# Fitting a minibinder to a tail fiber assembly protein

How can a small helical protein cover a surface that mixes oily side chains with clustered acids? Burying the first is usually favorable, while burying the second is costly unless something replaces their water. A tail fiber assembly protein from Enterobacterales poses this problem to a 92-residue minibinder.

Target sequence: MKLTDENKRKPVITLHSIMEGSSSITQVFYDEDGDWQFFDSEIISETDYMVVGVNQIISVDNSLLFLPDMSLGEKVQRTSKSGGWEKF

Starting binder: MELTRELIRLLVDIIKDAIREAKRTGRYSERYVREEAKREFERREDEIVELLKEQRPDMSPEELQSILDSLKDVVQDVAVAYILMEQEEEEQ

In silico complex, binder last:
């Protein structure tokens, strides 16, 4: 599944700190149910999880356009916002 | 409060279990979704406590309960937000 092929309003889980720009997305999960989560990896996030649409998370971080095609249960990470995505 | 990656994943699982149960039963009102998220949280509460104590073994019982109450509210709020956003999409 490519993130760009999802319905643009499909709900995804992320963090308030990511949406406000104080943290960067370094981990992306495409879980066994076909749902997406976007988290940072090196900072234990605030307790305030957020739900946004696919278009909203892409608008915050356009590098998500370069996510690989993800199979159910896959997860990818990167070391920086400019880094390549690596399965883990 | 800072959360470990394992605890974050567990909370996501709780939220999704509540959403799945709401869809299975057809109960989409905020009240029912919150009750189901609370029930799912309570089902996994021992796991949550174990993870919190591994992270902060010196936590007082009062601090632990305060964190649990906060996390229980978070899973309810997120499950409701997810259901409402999903219903809004279906109405488009």
């Amino acid at each position: 599944m490519k993130l760009t092929d999802e319905n643009k309003r499909k709900p995804v889980i992320t963090l308030h700190s990511i949406m406000e720009g104080s943290s960067s997305i370094t981990q992306v999960f495409y879980d066994e149910d076909g749902d997406w989560q976007f988290f940072d990896s090196e900072i234990i996030s605030e307790t305030d999880y957020m739900v946004v649409g696919v278009n909203q998370i892409i608008s915050v971080d356009n590098s998500l356009l370069f996510l690989p095609d993800m199979s159910l249960g896959e997860k990818v990470q990167r070391t920086s916002k400019s880094g390549g995505w690596e399965k883990f | 409060m800072e959360l470990t990656r394992e605890l974050i994943r567990l909370l996501v699982d709780i939220i999704k279990d509540a959403i799945r149960e709401a869809k299975r039963t057809g109960r989409y009102s905020e009240r029912y979704v919150r009750e189901e998220a609370k029930r799912e949280f309570e089902r996994r509460e021992d796991e949550i406590v174990e993870l919190l104590k591994e992270q902060r073994p010196d936590m007082s019982p009062e601090e632990l309960q305060s964190i649990l109450d906060s996390l229980k509210d978070v899973v309810q709020d997120v499950a409701v937000a997810y259901i409402l956003m999903e219903q809004e999409e279906e109405e488009q």

All structures and binding changes here are computed predictions, not measurements. Each trial edits the parent, the best design so far. Residues belong to the binder unless assigned to the target.

## Trial 1

With I to V at position 15 and K to L at position 16, the variant is predicted to bind far worse. In the parent's first helix, I15 rests on target Y49 and K16 forms salt bridges with target D31, D33 and D35. Leucine cannot pair with those acids, a plausible cause, but the variant has no reliable pose to inspect.

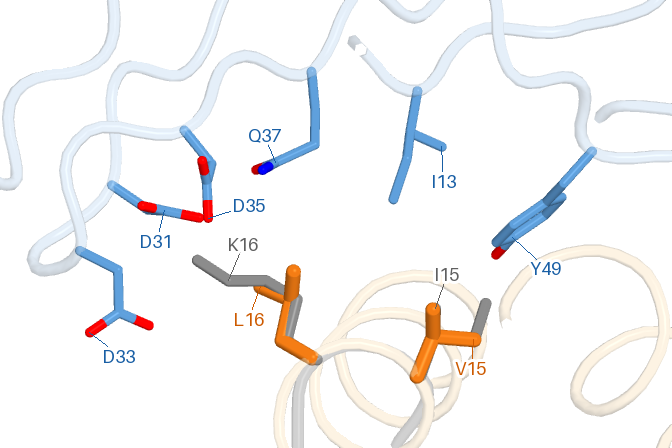
K to L at 16 and I to V at 15 on the parent's pose (old side chains gray, new orange), with target D31, D33, D35 and Y49 in blue. The close-ups each come from a single predicted structure, whose polar contacts are dashed; a bond that most other predictions lack is treated as absent in the text.

## Trial 2

E to D at position 2, L to M at position 3 and R to E at position 9 give a binder predicted to be about as good as the parent, which stays. Position 3 loses contact with target I44, while position 9 trades packing on target F29 for a salt bridge with target K75. Loss and gain may cancel.

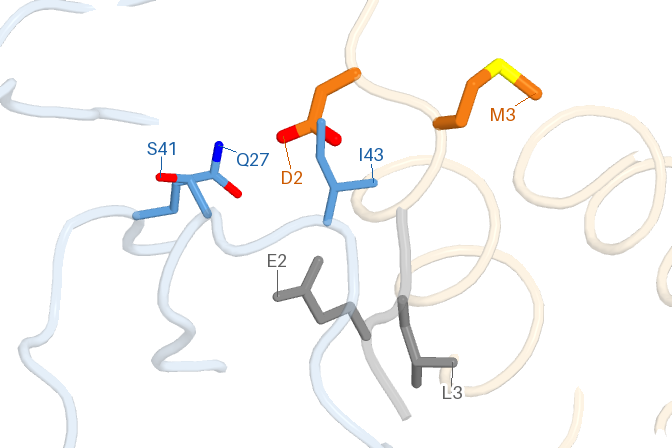
L to M at 3 and E to D at 2, with the parent overlaid on the new pose, near target Q27, S41 and I43.

## Trial 3

E to R at position 2, L to Y at position 3, K to A at position 16 and E to G at position 89 greatly weaken the predicted association. No dependable pose emerges. Alanine cannot supply K16's salt bridges, and glycine lacks the side chain that E89 lays against target N7, so several losses may contribute.

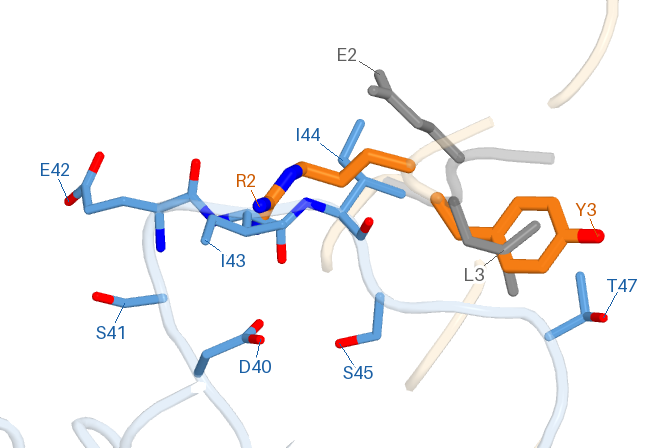
E to R at 2 and L to Y at 3 on the parent's pose, near target I43, I44 and S45.

## Trial 4

With A to L at position 81 and Y to F at position 82, computed affinity comes out far ahead. Both sit in the third helix. L81 meets target V51 as alanine does, but offers more nonpolar surface. F82 gives up tyrosine's hydrogen bond to target D35 and lies against target P11, I13 and D35. Fuller packing probably outweighs the lost bond, though neither edit is tested alone. Both carry forward.

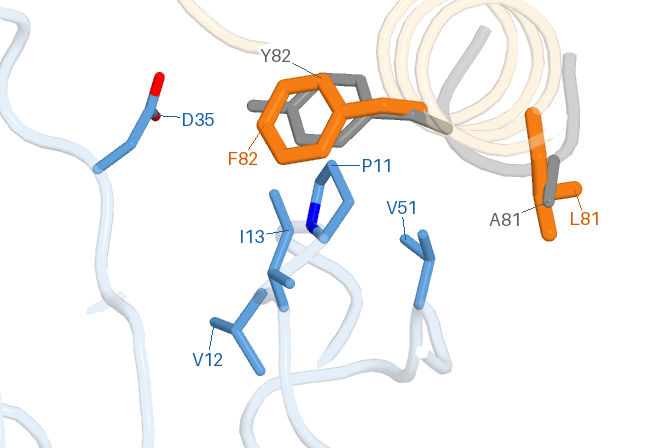
Y to F at 82 and A to L at 81, with target P11, I13, D35 and V51.

## Trial 5

The binder receives L to F at position 7, V to I at position 12 and K to L at position 16. Its modelled grip loosens sharply. Position 7 stays off the interface, and I12 adds target I13, but L16 only grazes the acidic cluster. The missing salt bridges likely outweigh the added packing.

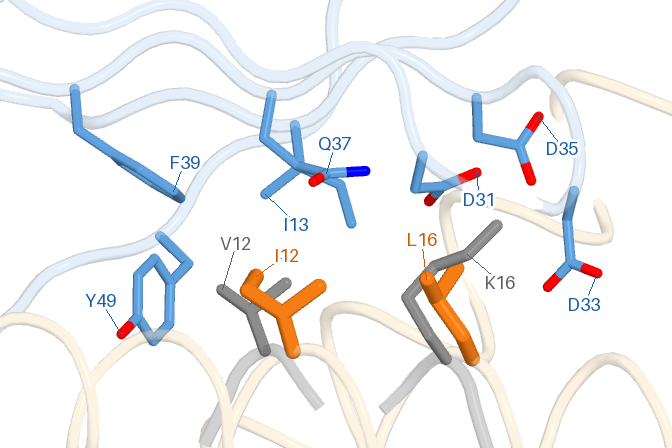
V to I at 12 and K to L at 16, with target I13, D31, D33, D35 and F39.

## Trial 6

With E to L at position 2 and E to K at position 86, the variant is expected to bind better. In the opening loop, position 2 shifts from target I43 and S45 to target I44. Position 86 still touches target P11 but no longer puts a negative charge near target D35. Nonpolar contact, reduced repulsion or both may help. This becomes the parent.

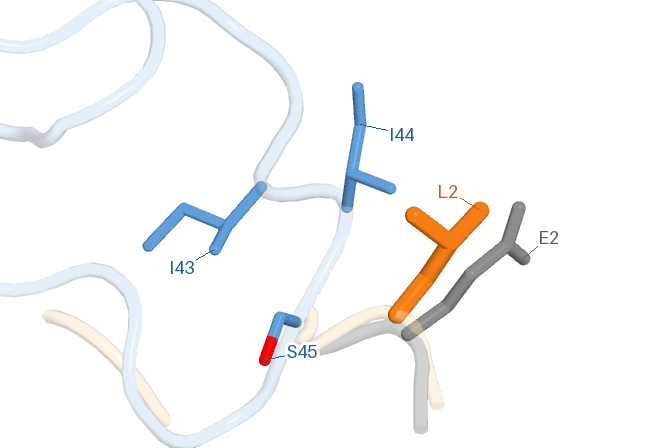
E to L at 2, with target I43, I44 and S45.

## Trial 7

L to E at position 2, T to S at position 25 and M to I at position 85 make a worse binder in the prediction. E2 leaves target I44 for its earlier partners, and I85 loses methionine's contact with target V52. Either could matter, whereas position 25 has no lasting contact before or after.

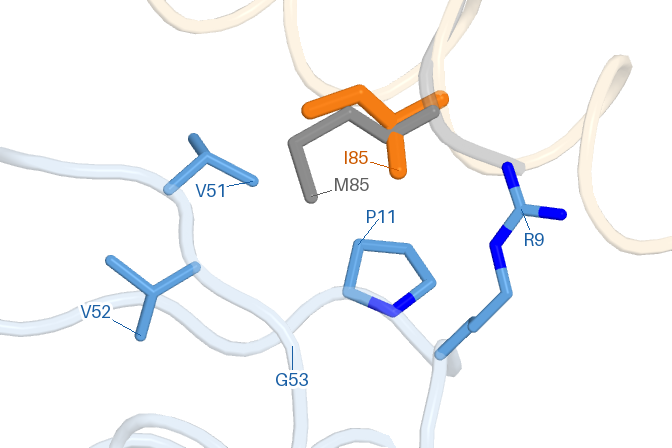
M to I at 85, with target P11, V51 and V52.

## Trial 8

R to H at position 5, K to R at position 16, R to E at position 20 and L to F at position 81 severely weaken the modelled association, leaving the pose uncertain. The parent's R20 pairs with target D33, which glutamate would probably repel. Arginine preserves the charge at 16, but the accompanying edits hide whether it could replace lysine.

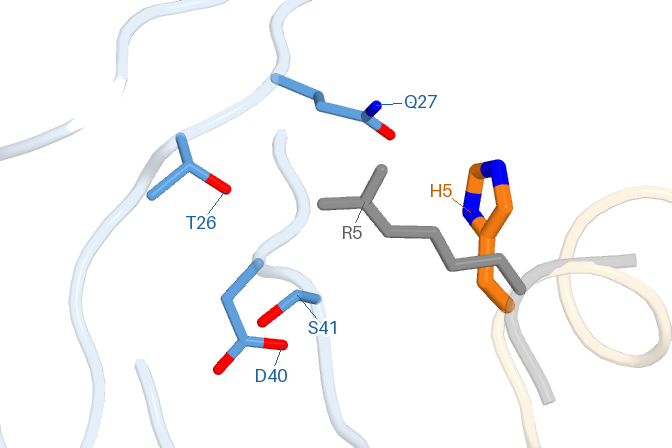
R to H at 5 on the parent's pose, near target Q27, D40 and S41.

## Trial 9

With I to F at position 8, V to P at position 12 and L to I at position 81, predicted affinity comes out ahead. F8 keeps target F39 and Y49 and also reaches target L15 and I44. P12 loses target Q37, and I81 stays on target V51. Proline usually strains a helix, so the ring's wider reach may be offsetting a cost. All three edits carry forward.

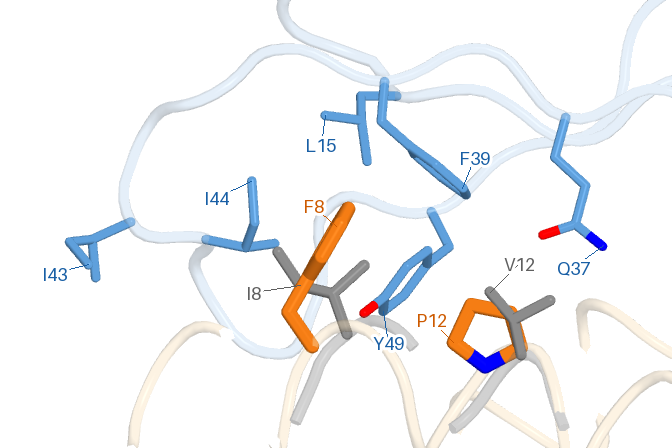
I to F at 8 and V to P at 12, with target L15, F39, I44 and Y49.

## Trial 10

The binder takes F to V at position 8 and K to M at position 16. Its predicted grip becomes far looser. Of the ring's packing partners, V8 keeps only target I44. M16 touches target D35 but, despite a length similar to lysine's, has no charge for salt bridges.

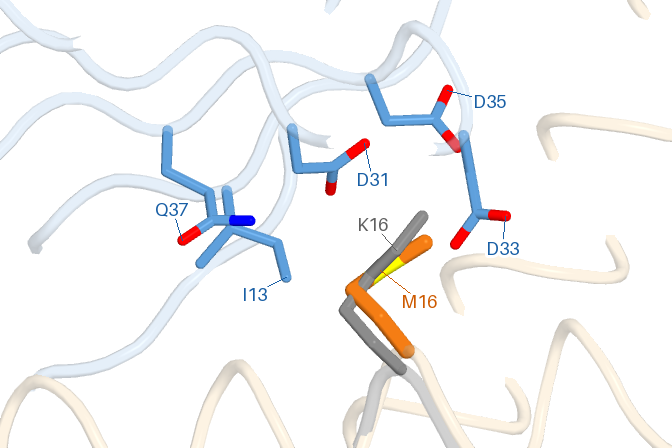
K to M at 16, with target D31, D33 and D35.

## Trial 11

With F to Q at position 8, P to I at position 12, M to F at position 85 and E to A at position 89, the variant is predicted to bind about equally. Q8 exchanges aromatic packing for hydrogen bonds to target S45 and T47. I12 adds target I13 and Q37, F85 adds target G53, and A89 keeps only target R9. These trades appear to balance, and the parent stays.

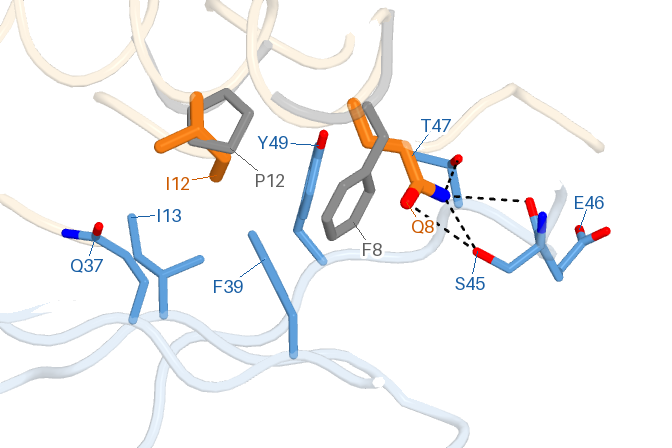
F to Q at 8 and P to I at 12, with target I13, Q37, S45 and T47.

## Trial 12

F to L at position 8, F to M at position 82 and E to P at position 89 yield a far worse binder, as modelled. L8 loses target L15, M82 loses target D35, and P89 lets go of target N7, R9 and K10. Proline may also disturb the end of the third helix.

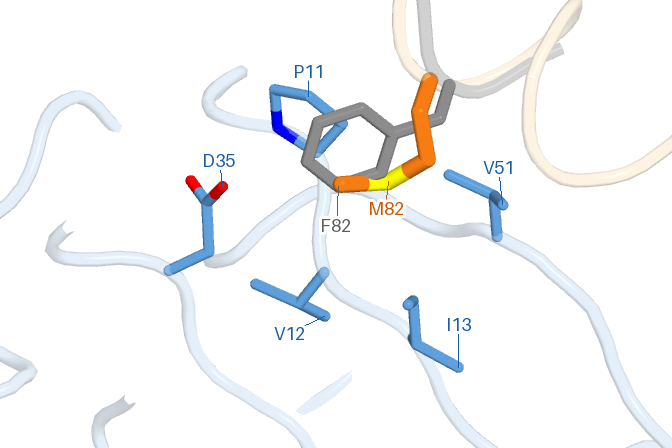
F to M at 82, with target P11, I13, D35 and V51.

## Trial 13

Relative to the parent, M to N at position 1 and F to I at position 8 weaken the computed association. Position 1 has no stable contact either way, which points toward position 8. Isoleucine retains the backbone hydrogen bond to target Y49 but loses packing against target L15, F39 and Y49, without glutamine's extra hydrogen bonds.

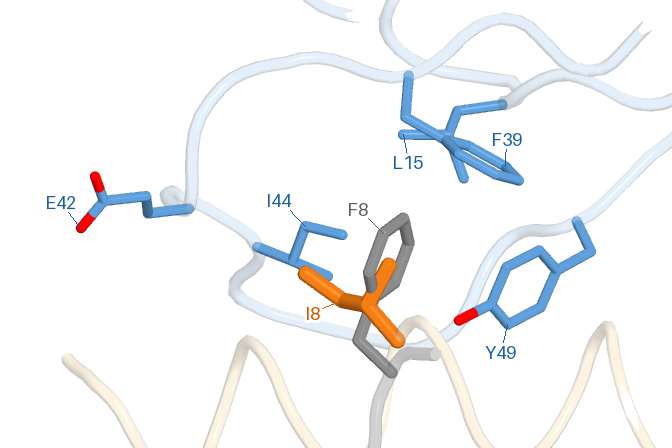
F to I at 8, with target L15, F39, I44 and Y49.

## Trial 14

With K to N at position 16 and M to I at position 85, expected affinity falls far behind. The variant cannot be placed reliably. Judging from the parent, short, neutral asparagine is probably a poor partner for the acids that K16 bridges.

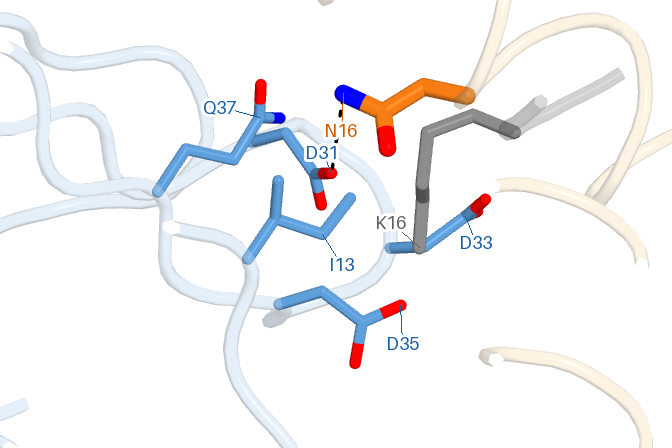
K to N at 16, with target D31, D33 and D35.

## Trial 15

The edits are I to T at position 15 and E to N at position 89. The modelled grip loosens. I15 only brushes target I13, whereas T15 hydrogen bonds to target Y49. Meanwhile F8 loses its backbone bond to that tyrosine, L11 gains one, and N89 loses target N7. New hydrogen bonds need not bring a net gain when neighboring contacts rearrange.

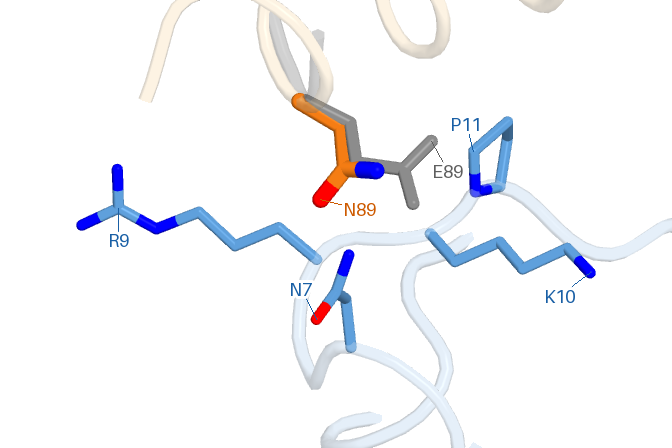
E to N at 89, with target N7, R9 and K10.

## Trial 16

With F to L at position 8, R to S at position 9, K to N at position 16 and E to Q at position 89, the variant is predicted to bind far worse. Its pose is unresolved. The edits remove both K16's charge and the arginine that touches target F29, Q37 and F39, probably undermining the first helix's hold.

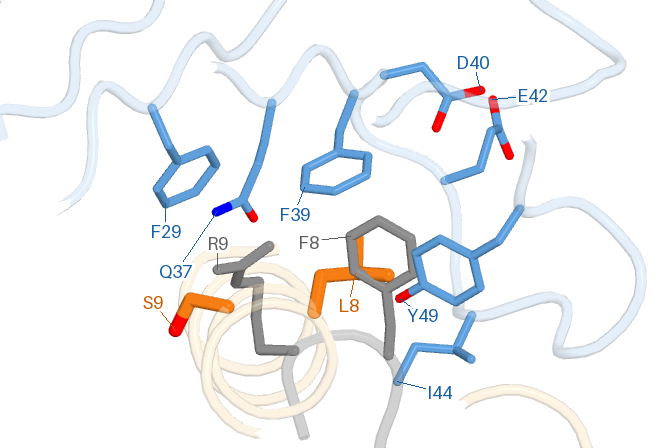
F to L at 8 and R to S at 9, with target F29, Q37, F39 and Y49.

## Trial 17

T to N at position 4, S to E at position 29, L to I at position 71 and V to T at position 74 produce a binder predicted to be better than the parent. Loop residues N4 and E29 make no lasting contact, and T74 eases away from target T47. I71, L3 and L11 all gain packing against target E46, suggesting a closer fit around that loop. All four edits carry forward.

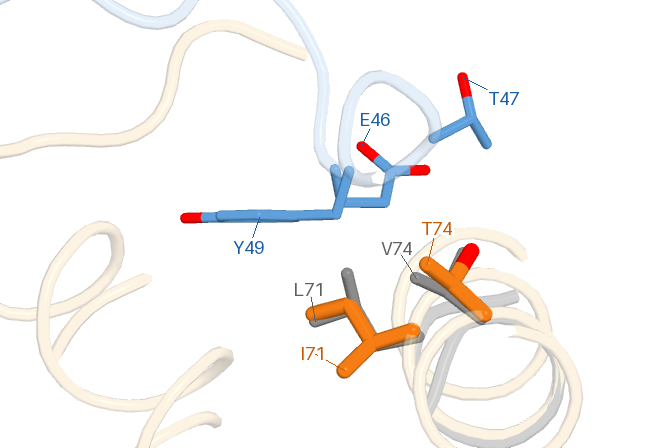
V to T at 74 and L to I at 71, with target E46, T47 and Y49.

## Trial 18

F to T at position 8 and M to I at position 85 leave the predicted association about unchanged. T8 keeps target I43 and the backbone bond to target Y49 but loses target F39, while I85 loses target V52. The contacts do not explain why these losses are tolerated. The parent stays.

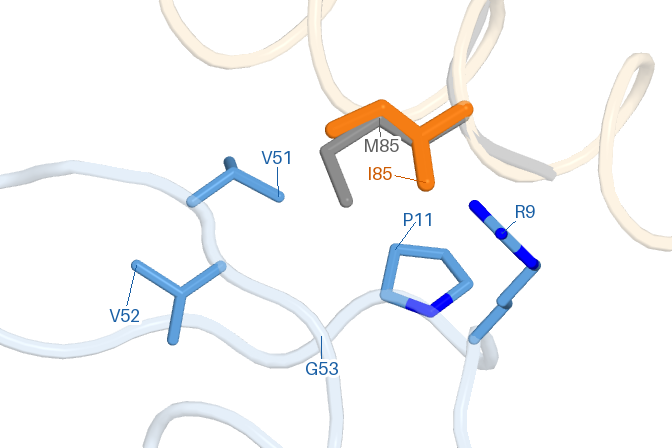
M to I at 85, with target P11, V51 and V52.

## Trial 19

With K to Q at position 16, M to A at position 85, K to Q at position 86 and E to N at position 89, computed affinity comes out far behind. Q16 touches target D31 but forms no salt bridges. Q86 stays on target P11, while A85 loses target V51 and V52 and N89 keeps only target R9. Both contacting helices seem to suffer.

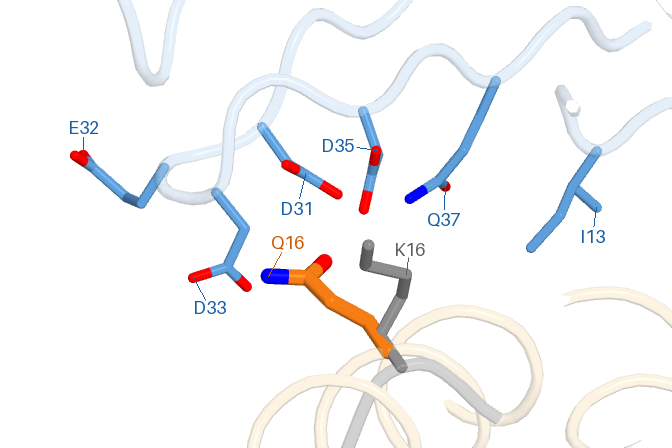
K to Q at 16, with target D31, D33 and D35.

## The resulting design

The best design comes from trial 17 and is predicted to bind far better than the start. It accumulates L2, N4, F8, P12, E29, I71, T74, I81, F82 and K86.

Final sequence: MLLNRELFRLLPDIIKDAIREAKRTGRYEERYVREEAKREFERREDEIVELLKEQRPDMSPEELQSILDSIKDTVQDVAVIFILMKQEEEEQ

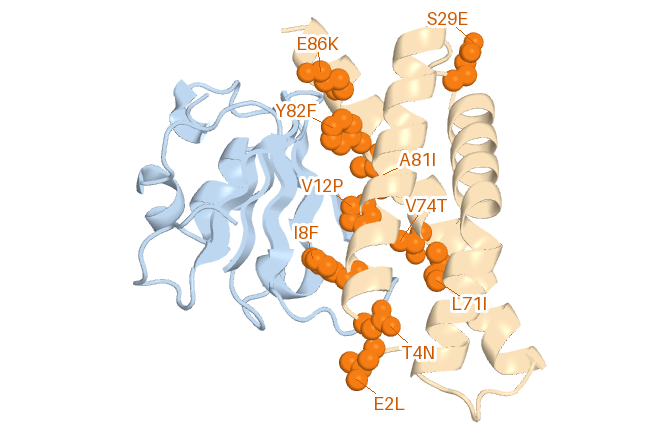
The final complex, with the target pale blue, the binder pale orange and side chains that differ from the start as orange spheres.

## What this target wants

The predictions most consistently favor lysine at position 16, facing target D31, D33 and D35, with R20 alongside. Every variant replacing it fares far worse, even one with arginine, though each carries other edits too.

They also favor nonpolar packing from the third helix: leucine or isoleucine at 81 on target V51, phenylalanine at 82 over target P11 and I13, and a sizeable hydrophobic residue at 85. Around target I44 to E46, the favored designs use L2, L3, L11 and I71. Phenylalanine suits position 8, near target F39, although glutamine and threonine hold level in some combinations.

The predictions argue against neutralizing position 16 and, more tentatively, against placing acids at 20 or 86 beside the target's aspartates, aliphatic residues at 8, or proline at 89.